# Designing a nanobody against an archaeal CBS domain protein

The target was a CBS domain-containing protein from Archaea, and the sequence used may represent just one of its domains.

Target sequence: MEIVLEDKKVKDVMTVEVISVNISHPISKVISILSTRDVSGVVVVDNVGDVVGIISAMDIFKLFDGDKKVKLNYYAEDVMTPYTITIMPGADLYEAGRLMLENGIHRLVVTESPLRKRPIGIISSTDIIKEIKNLI

The site combined helical residues (Lys62, Leu63 and Glu77 to Val79), the strand residue Val52 and several loops, including the stretch from Met80 to Thr84. Nonpolar side chains lay among acidic ones such as Asp46, Asp50, Glu77 and Asp78. The binder was a 118-residue nanobody, numbered here sequentially along the chain and not by an antibody convention.

Starting nanobody: QVQLVETGGGLVQAGGSLRLSCATSGFTFRLNWYGWYRQAPGKERELVASILNAFFKFYADSVKGRFTISRDNAKNTISLEMNSLKPDDTAVYYCNIKRLRNPDYENWGQGTQVTVSS

Here is the predicted structure of the unmutated complex.
């Protein structure tokens, strides 16, 4: 049995609601978003709205630095995992899956264009797996 | 105009310590990798340490546990604290800036000599 992923585009399966913060937003805002908005990561954008990073729960755990105290006087840019790998909405799911595998990442920010890295969606490995399930 | 000026080099005995500093001017963009590289005579320039933010730092295996990179955004300076120095650490040390989103925009300092005597 084989399935064809080429006919499915990133824009067709991505999460369109992108929750983002600016590089200068306090980390407490990111924590609030992660705790209240069922999302696996918060996109970090620069002052012109371009993607520069992502903050997940694992990134928040970096603040657990050995004193059993958690210091929260950080900005989003201080804690984020830097992120330069994005994907276009017109790419297919096979390409998205390959890009995740090649770069060792589990999600891609979908951007408006290669030059304007404004986030318009997020596609995760789980989104691709759900589509595979639907094609079986 | 972006400028990077290294200071703090010198002659030190093995086992000693030095603190290098890199003063930056001409821009202070967040979202930059700041790095220390070194080049010994007849060798390729090599990465020693780099820093993006407080929680994203990398060290060459040869300096792990002995060197600490840090960044002071208020003073626009990058520091390299070097402890337990060895003769093999003798090199010219260079400060470097690469933009996170466009690493082709890269700037280098002029270098500072570190000499570790036995």
């Amino acid at each position: 049995m084989e399935i064809v992923l080429e006919d499915k585009k990133v824009k067709d399966v991505m999460t369109v609601e992108v929750i983002s913060v600016n590089i200068s937003h306090p980390i407490s805002k990111v924590i609030s978003i992660l705790s209240t908005r069922d999302v696996s990561g918060v996109v970090v954008v620069d002052n012109v709205g371009d993607v520069v990073g992502i903050i997940s729960a694992m990134d928040i755990f970096k603040l657990f630095d050995g004193d059993k105290k958690v210091k929260l006087n950080y900005y989003a840019e201080d804690v984020m995992t830097p992120y330069t790998i994005t994907i276009m909405p017109g790419a297919d799911l096979y390409e998205a899956g390959r890009l995740m595998l090649e770069n060792g990442i589990h999600r891609l920010v979908v951007t408006e264009s290669p030059l304007r890295k404004r986030p318009i969606g997020i596609i995760s490995s789980t989104d691709i797996i759900k589509e595979i399930k639907n094609l079986i | 105009q972006v400028q990077l000026v290294e200071t703090g080099g010198g002659l030190v005995q093995a086992g000693g310590s030095l603190r290098l500093s890199c003063a930056t001017s001409g821009f202070t963009f967040r979202l930059n990798w700041y790095g220390w590289y070194r080049q010994a005579p007849g060798k390729e320039r090599e990465l020693v340490a780099s820093i993006l933010n407080a929680f994203f730092k990398f060290y060459a295996d040869s300096v792990k546990g002995r060197f600490t990179i840090s960044r002071d955004n208020a003073k626009n300076t990058i520091s390299l604290e070097m402890n337990s120095l060895k003769p093999d650490d003798t090199a010219v040390y260079y400060c470097n800036i690469k933009r996170l989103r466009n690493p082709d925009y890269e700037n280098w300092g002029q270098g500072t000599q570190v000499t570790v005597s036995s």

At the outset, Arg30 and Leu31 of CDR1 lay against target Ile23. CDR2 contributed Leu52, Asn53, Phe55 and Phe56, while Arg101 of CDR3 formed a salt bridge with target Asp50.

All structures and outcomes described here came from computation, and no affinity was measured. Each candidate was compared with the parent sequence, meaning the best design up to that point. Substitutions always refer to the nanobody.

## CDR2 and CDR3 around the target's Pro82 loop

Pro103Leu, in CDR3, reduced predicted binding. The proline had made no lasting contact with the target, and the leucine variant could not be placed with confidence. Proline restricts the backbone and may have helped to shape the loop, but the contacts offered no explanation. The starting design remained the parent.

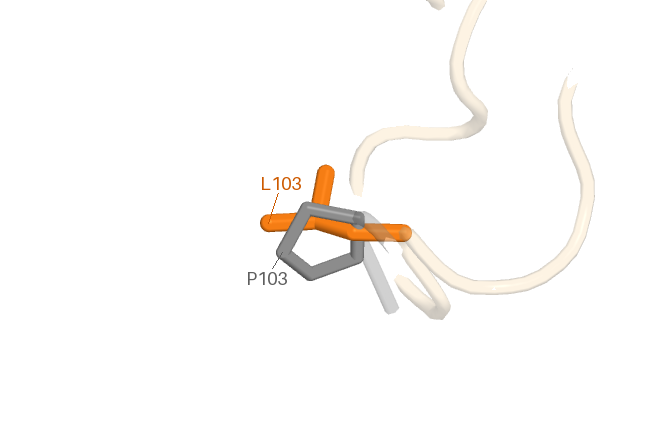
Pro103Leu, with no target residue near enough to be drawn; in the close-ups the old side chain is gray, the new one orange and target residues blue. Dashes in these pictures mark polar contacts in a single prediction; the text goes by what most predictions agree on, which may be fewer bonds.

Leu52Phe, in CDR2, was predicted to be advantageous. Leucine had rested against target Pro82, whereas phenylalanine reached both Pro82 and Met80. An aromatic ring pairs well with proline and methionine, and the broader nonpolar contact probably outweighed the loss of a contact between nanobody Arg101 and target Lys117. This candidate became the parent sequence.

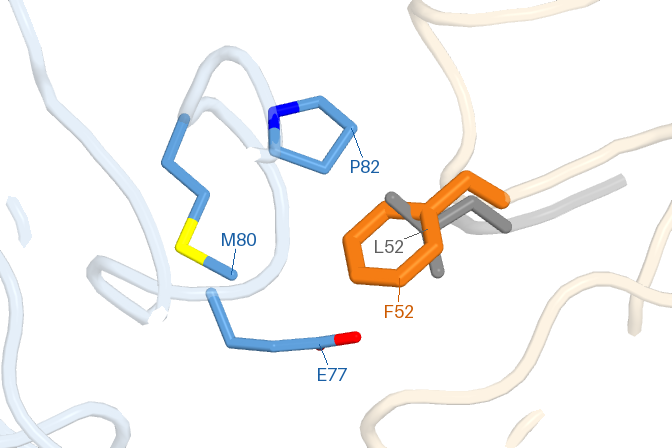
Leu52Phe beside target Glu77, Met80 and Pro82.

With Leu100Met, in CDR3, predicted binding was essentially unchanged. Both side chains lay against target Val52, Pro82 and Thr84, as suited two nonpolar residues of similar size. The neighboring Arg101 exchanged its salt bridge with target Asp50 for a hydrogen bond to the backbone of target Val51. The parent kept its leucine.

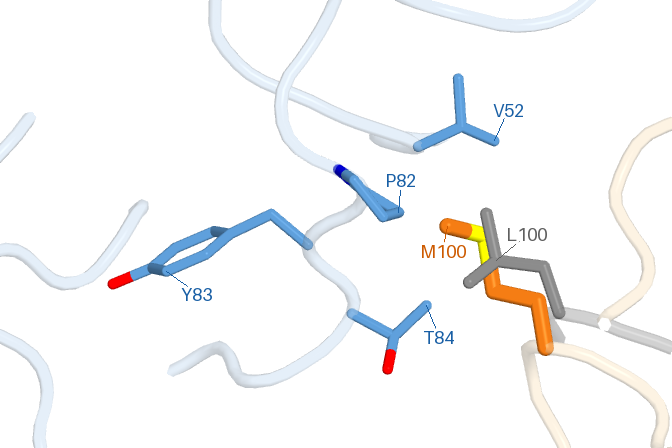
Leu100Met with target Val52, Pro82, Tyr83 and Thr84.

Leu100Val gave a candidate that was less likely to bind, by the model. Where leucine had sat firmly against target Val52, Pro82 and Thr84, valine only grazed Val52 and Tyr83. Nanobody Arg30 also lost contact with target Ile23. Valine is a carbon shorter and apparently lacked the reach needed in this setting, so it was not adopted.

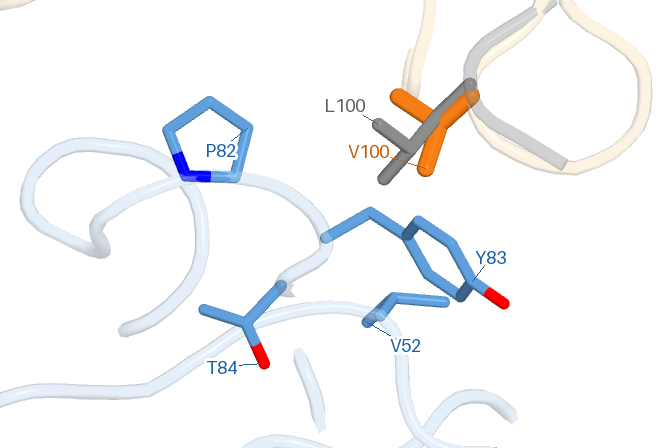
Leu100Val against target Val52, Pro82, Tyr83 and Thr84.

## The helical surface, the acidic loop and the Met80 patch

Phe55Lys, in CDR2, was predicted to be severely damaging. The phenylalanine had nestled among target Lys62, Leu63, Tyr74 and Val79, and with lysine the model found no reliable arrangement of the complex. The substitution removed a broad hydrophobic ring and would have brought a positive charge near Lys62, and either effect could have contributed. Phe55 was retained.

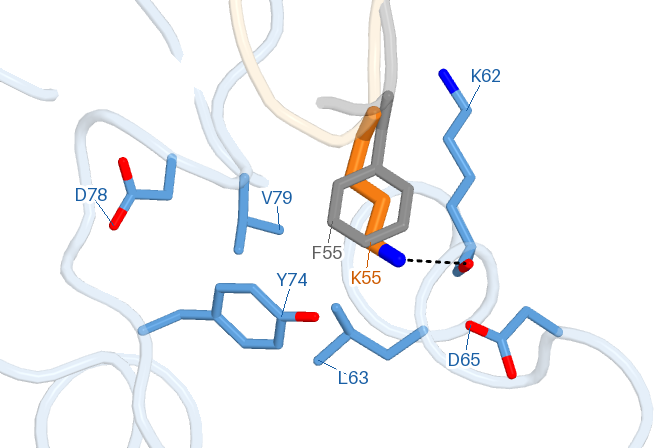
Phe55Lys among target Lys62, Leu63, Asp65, Tyr74, Asp78 and Val79.

Arg101His, in CDR3, was predicted to be tolerated. In the parent, arginine formed salt bridges with target Asp46 and Asp50 and touched Val52. Histidine kept the Val52 contact and made a hydrogen bond to Asp46. Exposed salt bridges often yield little net benefit because they compete with water, which may explain why a hydrogen bond sufficed. With no gain, arginine stayed.

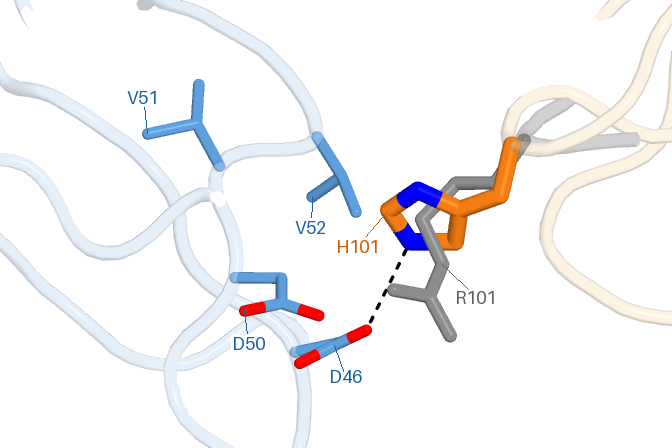
Arg101His near target Asp46, Asp50, Val51 and Val52.

The Phe52Trp candidate was expected to be a far weaker binder. Phenylalanine had covered target Met80 and Pro82, but the tryptophan variant had no dependable docking position. Since the step from leucine to phenylalanine had helped, the larger indole probably exceeded the available space. The parent was left as it was.

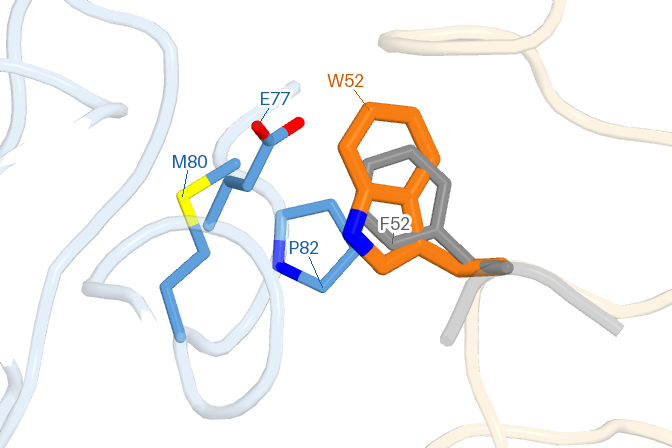
Phe52Trp beside target Glu77, Met80 and Pro82.

Ala54Pro, in CDR2, improved predicted binding. Alanine had only brushed target Asp78, whereas the proline ring settled against it. Proline may also have stiffened the turn between nanobody Asn53 and Phe55, both of which engaged the target. The new parent sequence carried Leu52Phe/Ala54Pro.

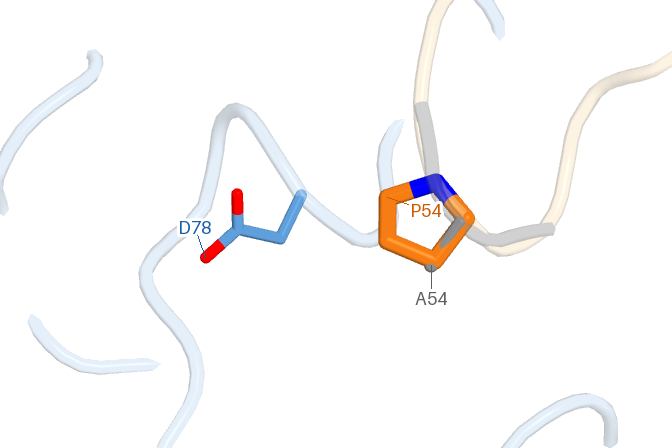
Ala54Pro next to target Asp78.

## Side chains along the Thr81 to Thr84 stretch

Leu100Val, tested on this parent, again reduced predicted binding. Leucine's close contacts with target Val52, Pro82 and Thr84 gave way to glancing ones with those residues and Tyr83. The change in CDR2 had evidently not compensated for the shorter side chain, and leucine was kept.

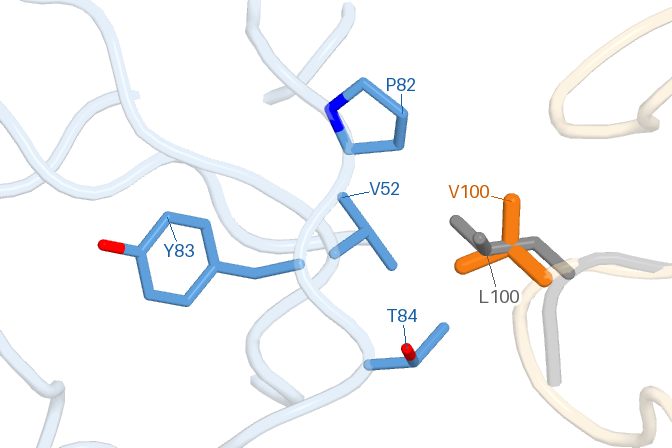
Leu100Val in the Pro54 background, with target Val52, Pro82, Tyr83 and Thr84.

Phe56Gln, in CDR2, made little difference to predicted binding. Phenylalanine had touched target Thr81 and Pro82, and glutamine kept only Pro82, while nanobody Arg30 gained close contact with target Glu77. Tolerance of a polar residue suggested that this ring mattered much less than its neighbor at position 55. The substitution was not carried forward.

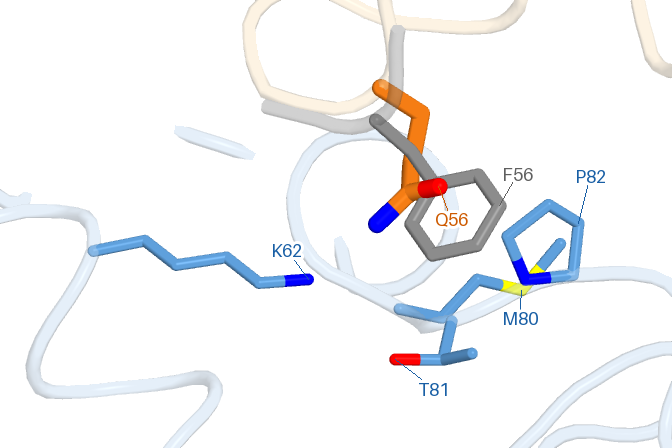
Phe56Gln with target Lys62, Met80, Thr81 and Pro82.

## CDR1 and its neighbors between Glu77 and Pro82

Arg30His/Trp33Arg/Pro54His/Phe56Leu was less likely to bind, by the model. Arg30 had touched target Ile23, hydrogen-bonded to Ser24 and formed a salt bridge with Glu77; histidine engaged only Glu77, through a hydrogen bond and close contact. Arg33 did not maintain the tryptophan's contact with target Pro82. His54 merely skimmed target Tyr74 and Asp78, and Leu56 kept Pro82 but lost Thr81. The interface thinned at several points, so no single substitution could be blamed, and none was kept.

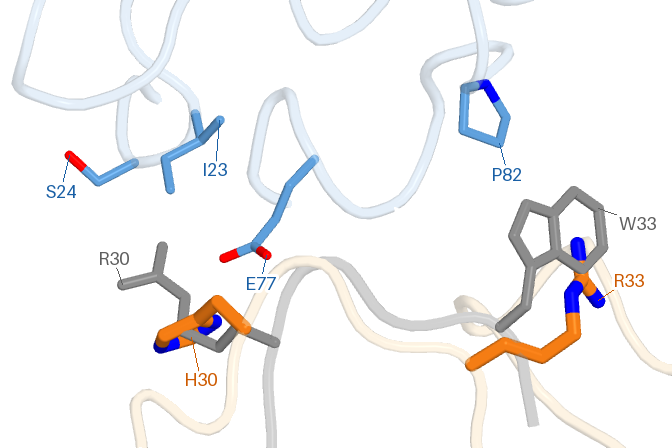
The Arg30His/Trp33Arg part of the candidate, with target Ile23, Ser24, Glu77 and Pro82.

Trp33Phe, in CDR1, produced what was expected to be a stronger binder. Both rings lay against target Pro82, and nanobody Arg101 lost its interactions with target Asp50, so the contacts did not account for the gain. The smaller ring may simply have fitted more easily. Phe33 joined Phe52 and Pro54 in the parent sequence.

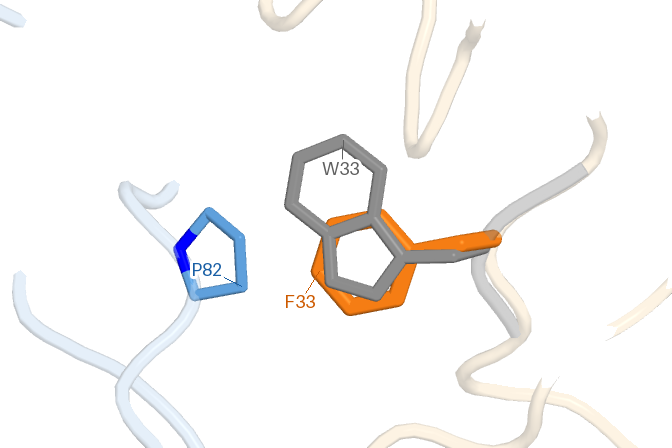
Trp33Phe against target Pro82.

Phe52Tyr was predicted to be damaging. Tyrosine preserved the contacts with target Met80 and Pro82, and nanobody Arg101 regained its salt bridge with target Asp50, but nanobody Phe56 lost target Thr81. The added hydroxyl may have been awkward to accommodate, consistent with the limited room inferred from tryptophan. Phenylalanine remained.

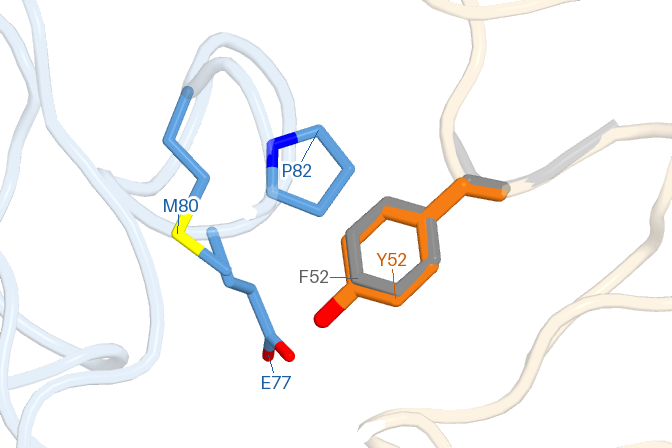
Phe52Tyr beside target Glu77, Met80 and Pro82.

Predicted binding was improved by Arg30Lys/Phe58Glu/Leu100Val/Pro103Leu. Lys30 lay against target Glu77, giving up the arginine's salt bridge and its contacts with Ile23 and Ser24. Position 58 made no persistent contact before or after. Val100 sat against target Val52 and Pro82 but not Thr84, which was now met by Leu103 and by nanobody Phe33. In addition, framework Arg71 gained a salt bridge with target Glu77, and Arg101 gained contact with target Asp50.

Leu100Val and Pro103Leu had each been unfavorable alone in earlier parents. Here, other residues may have covered the surface that valine left open, although no substitution could be credited individually. All four entered the parent sequence.

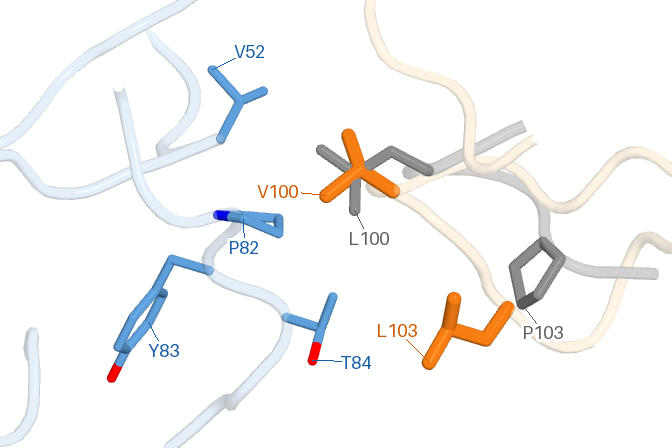
The Leu100Val/Pro103Leu part of the candidate, with target Val52, Pro82, Tyr83 and Thr84.

## The CDR2 turn and its surroundings

Phe55Val sharply reduced predicted binding. Valine still touched target Lys62 and Val79 but lost Leu63 and Tyr74. Because valine is nonpolar and uncharged, the result suggested that hydrophobicity alone was insufficient and that the ring's breadth was needed to span the patch. The parent was unchanged.

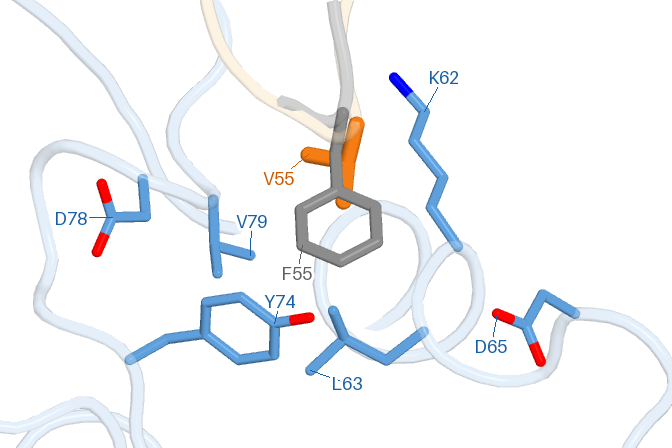
Phe55Val among target Lys62, Leu63, Asp65, Tyr74, Asp78 and Val79.

Asn53Gly was much less likely to bind, by the model. Asparagine had hydrogen-bonded to the backbone of target Glu77, Asp78 and Met80 and rested against Asp78, whereas glycine held no stable contact. Nanobody Lys30 also lost target Glu77, and Arg71 lost its salt bridges with Glu77 and Asp78, although Leu31 gained contact with Glu77. The amide, able both to donate and to accept hydrogen bonds, probably held this region in register. Asn53 was kept.

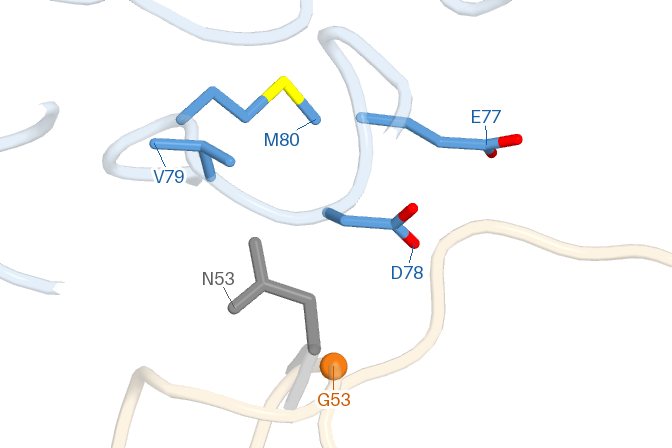
Asn53Gly with target Glu77, Asp78, Val79 and Met80.

Phe33Glu/Phe52Met/Pro54Lys/Val100Gln was expected to be a much weaker binder. The four parental residues had together covered target Val52, Asp78, Met80, Pro82 and Thr84, and the variant could not be docked convincingly. Removing two aromatic rings and introducing charged or polar groups plausibly disrupted a largely nonpolar contact, but the separate effects could not be resolved. The candidate was set aside.

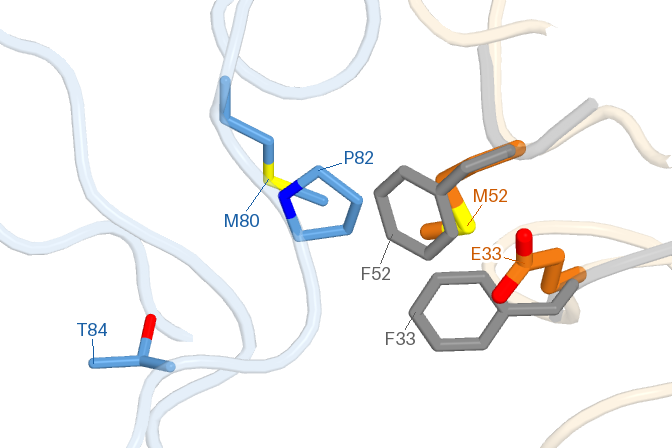
The Phe33Glu/Phe52Met part of the candidate, with target Met80, Pro82 and Thr84.

For Phe55Gly, predicted binding fell steeply. No side chain remained to meet target Lys62, Leu63, Tyr74 and Val79, and the model gave no trustworthy complex. Glycine may also have loosened the turn, but loss of the ring was the feature shared with the lysine and valine variants. Phe55 stayed in place.

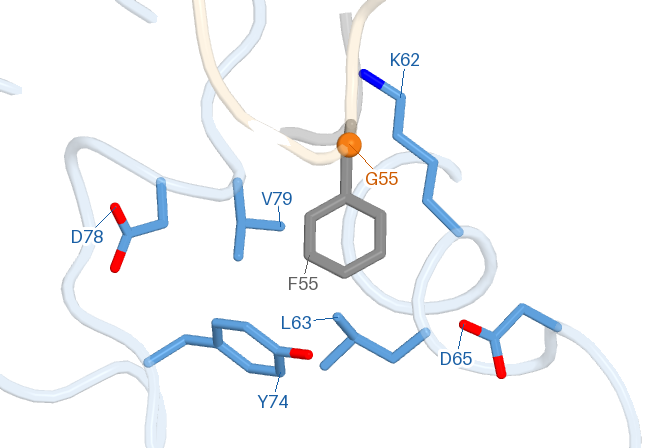
Phe55Gly laid onto the parent's pose, with target Lys62, Leu63, Asp65, Tyr74, Asp78 and Val79.

## The resulting interface

The best design carried Arg30Lys/Trp33Phe/Leu52Phe/Ala54Pro/Phe58Glu/Leu100Val/Pro103Leu. It was far more likely to bind than the starting nanobody, by the model, and its interface was predicted with confidence.

Final nanobody: QVQLVETGGGLVQAGGSLRLSCATSGFTFKLNFYGWYRQAPGKERELVASIFNPFFKEYADSVKGRFTISRDNAKNTISLEMNSLKPDDTAVYYCNIKRVRNLDYENWGQGTQVTVSS

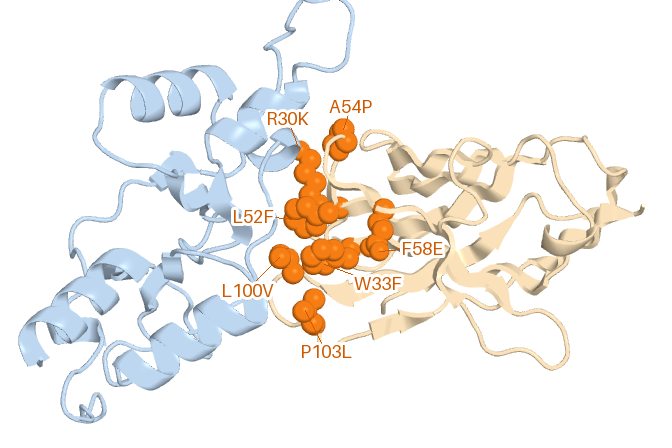
The whole final complex, with the target in pale blue, the nanobody in pale orange and the side chains that differ from the start as orange spheres.

The predictions favored an interface centered on CDR2. They called for a broad ring at position 55, phenylalanine being the one tested, to span target Lys62, Leu63, Tyr74 and Val79, and for asparagine at 53 to hydrogen-bond to the target backbone. Proline was preferred to alanine at 54, against target Asp78. Around target Pro82, phenylalanine was favored at 52 over leucine, tyrosine and tryptophan, and at 33 over tryptophan.

In CDR3, the predictions favored nonpolar coverage of target Val52, Pro82 and Thr84. Leucine or methionine served at position 100, while valine was favored only in the combination that included Leu103. Lys30, Arg71 and Arg101 faced the target's acidic residues, although individual salt bridges were a poor guide to outcome, and both histidine at 101 and glutamine at 56 were tolerated. The changes to avoid, by the model, were shrinking or charging position 55, removing the amide at 53, enlarging position 52 beyond phenylalanine, and making several of the residues around Pro82 polar at once.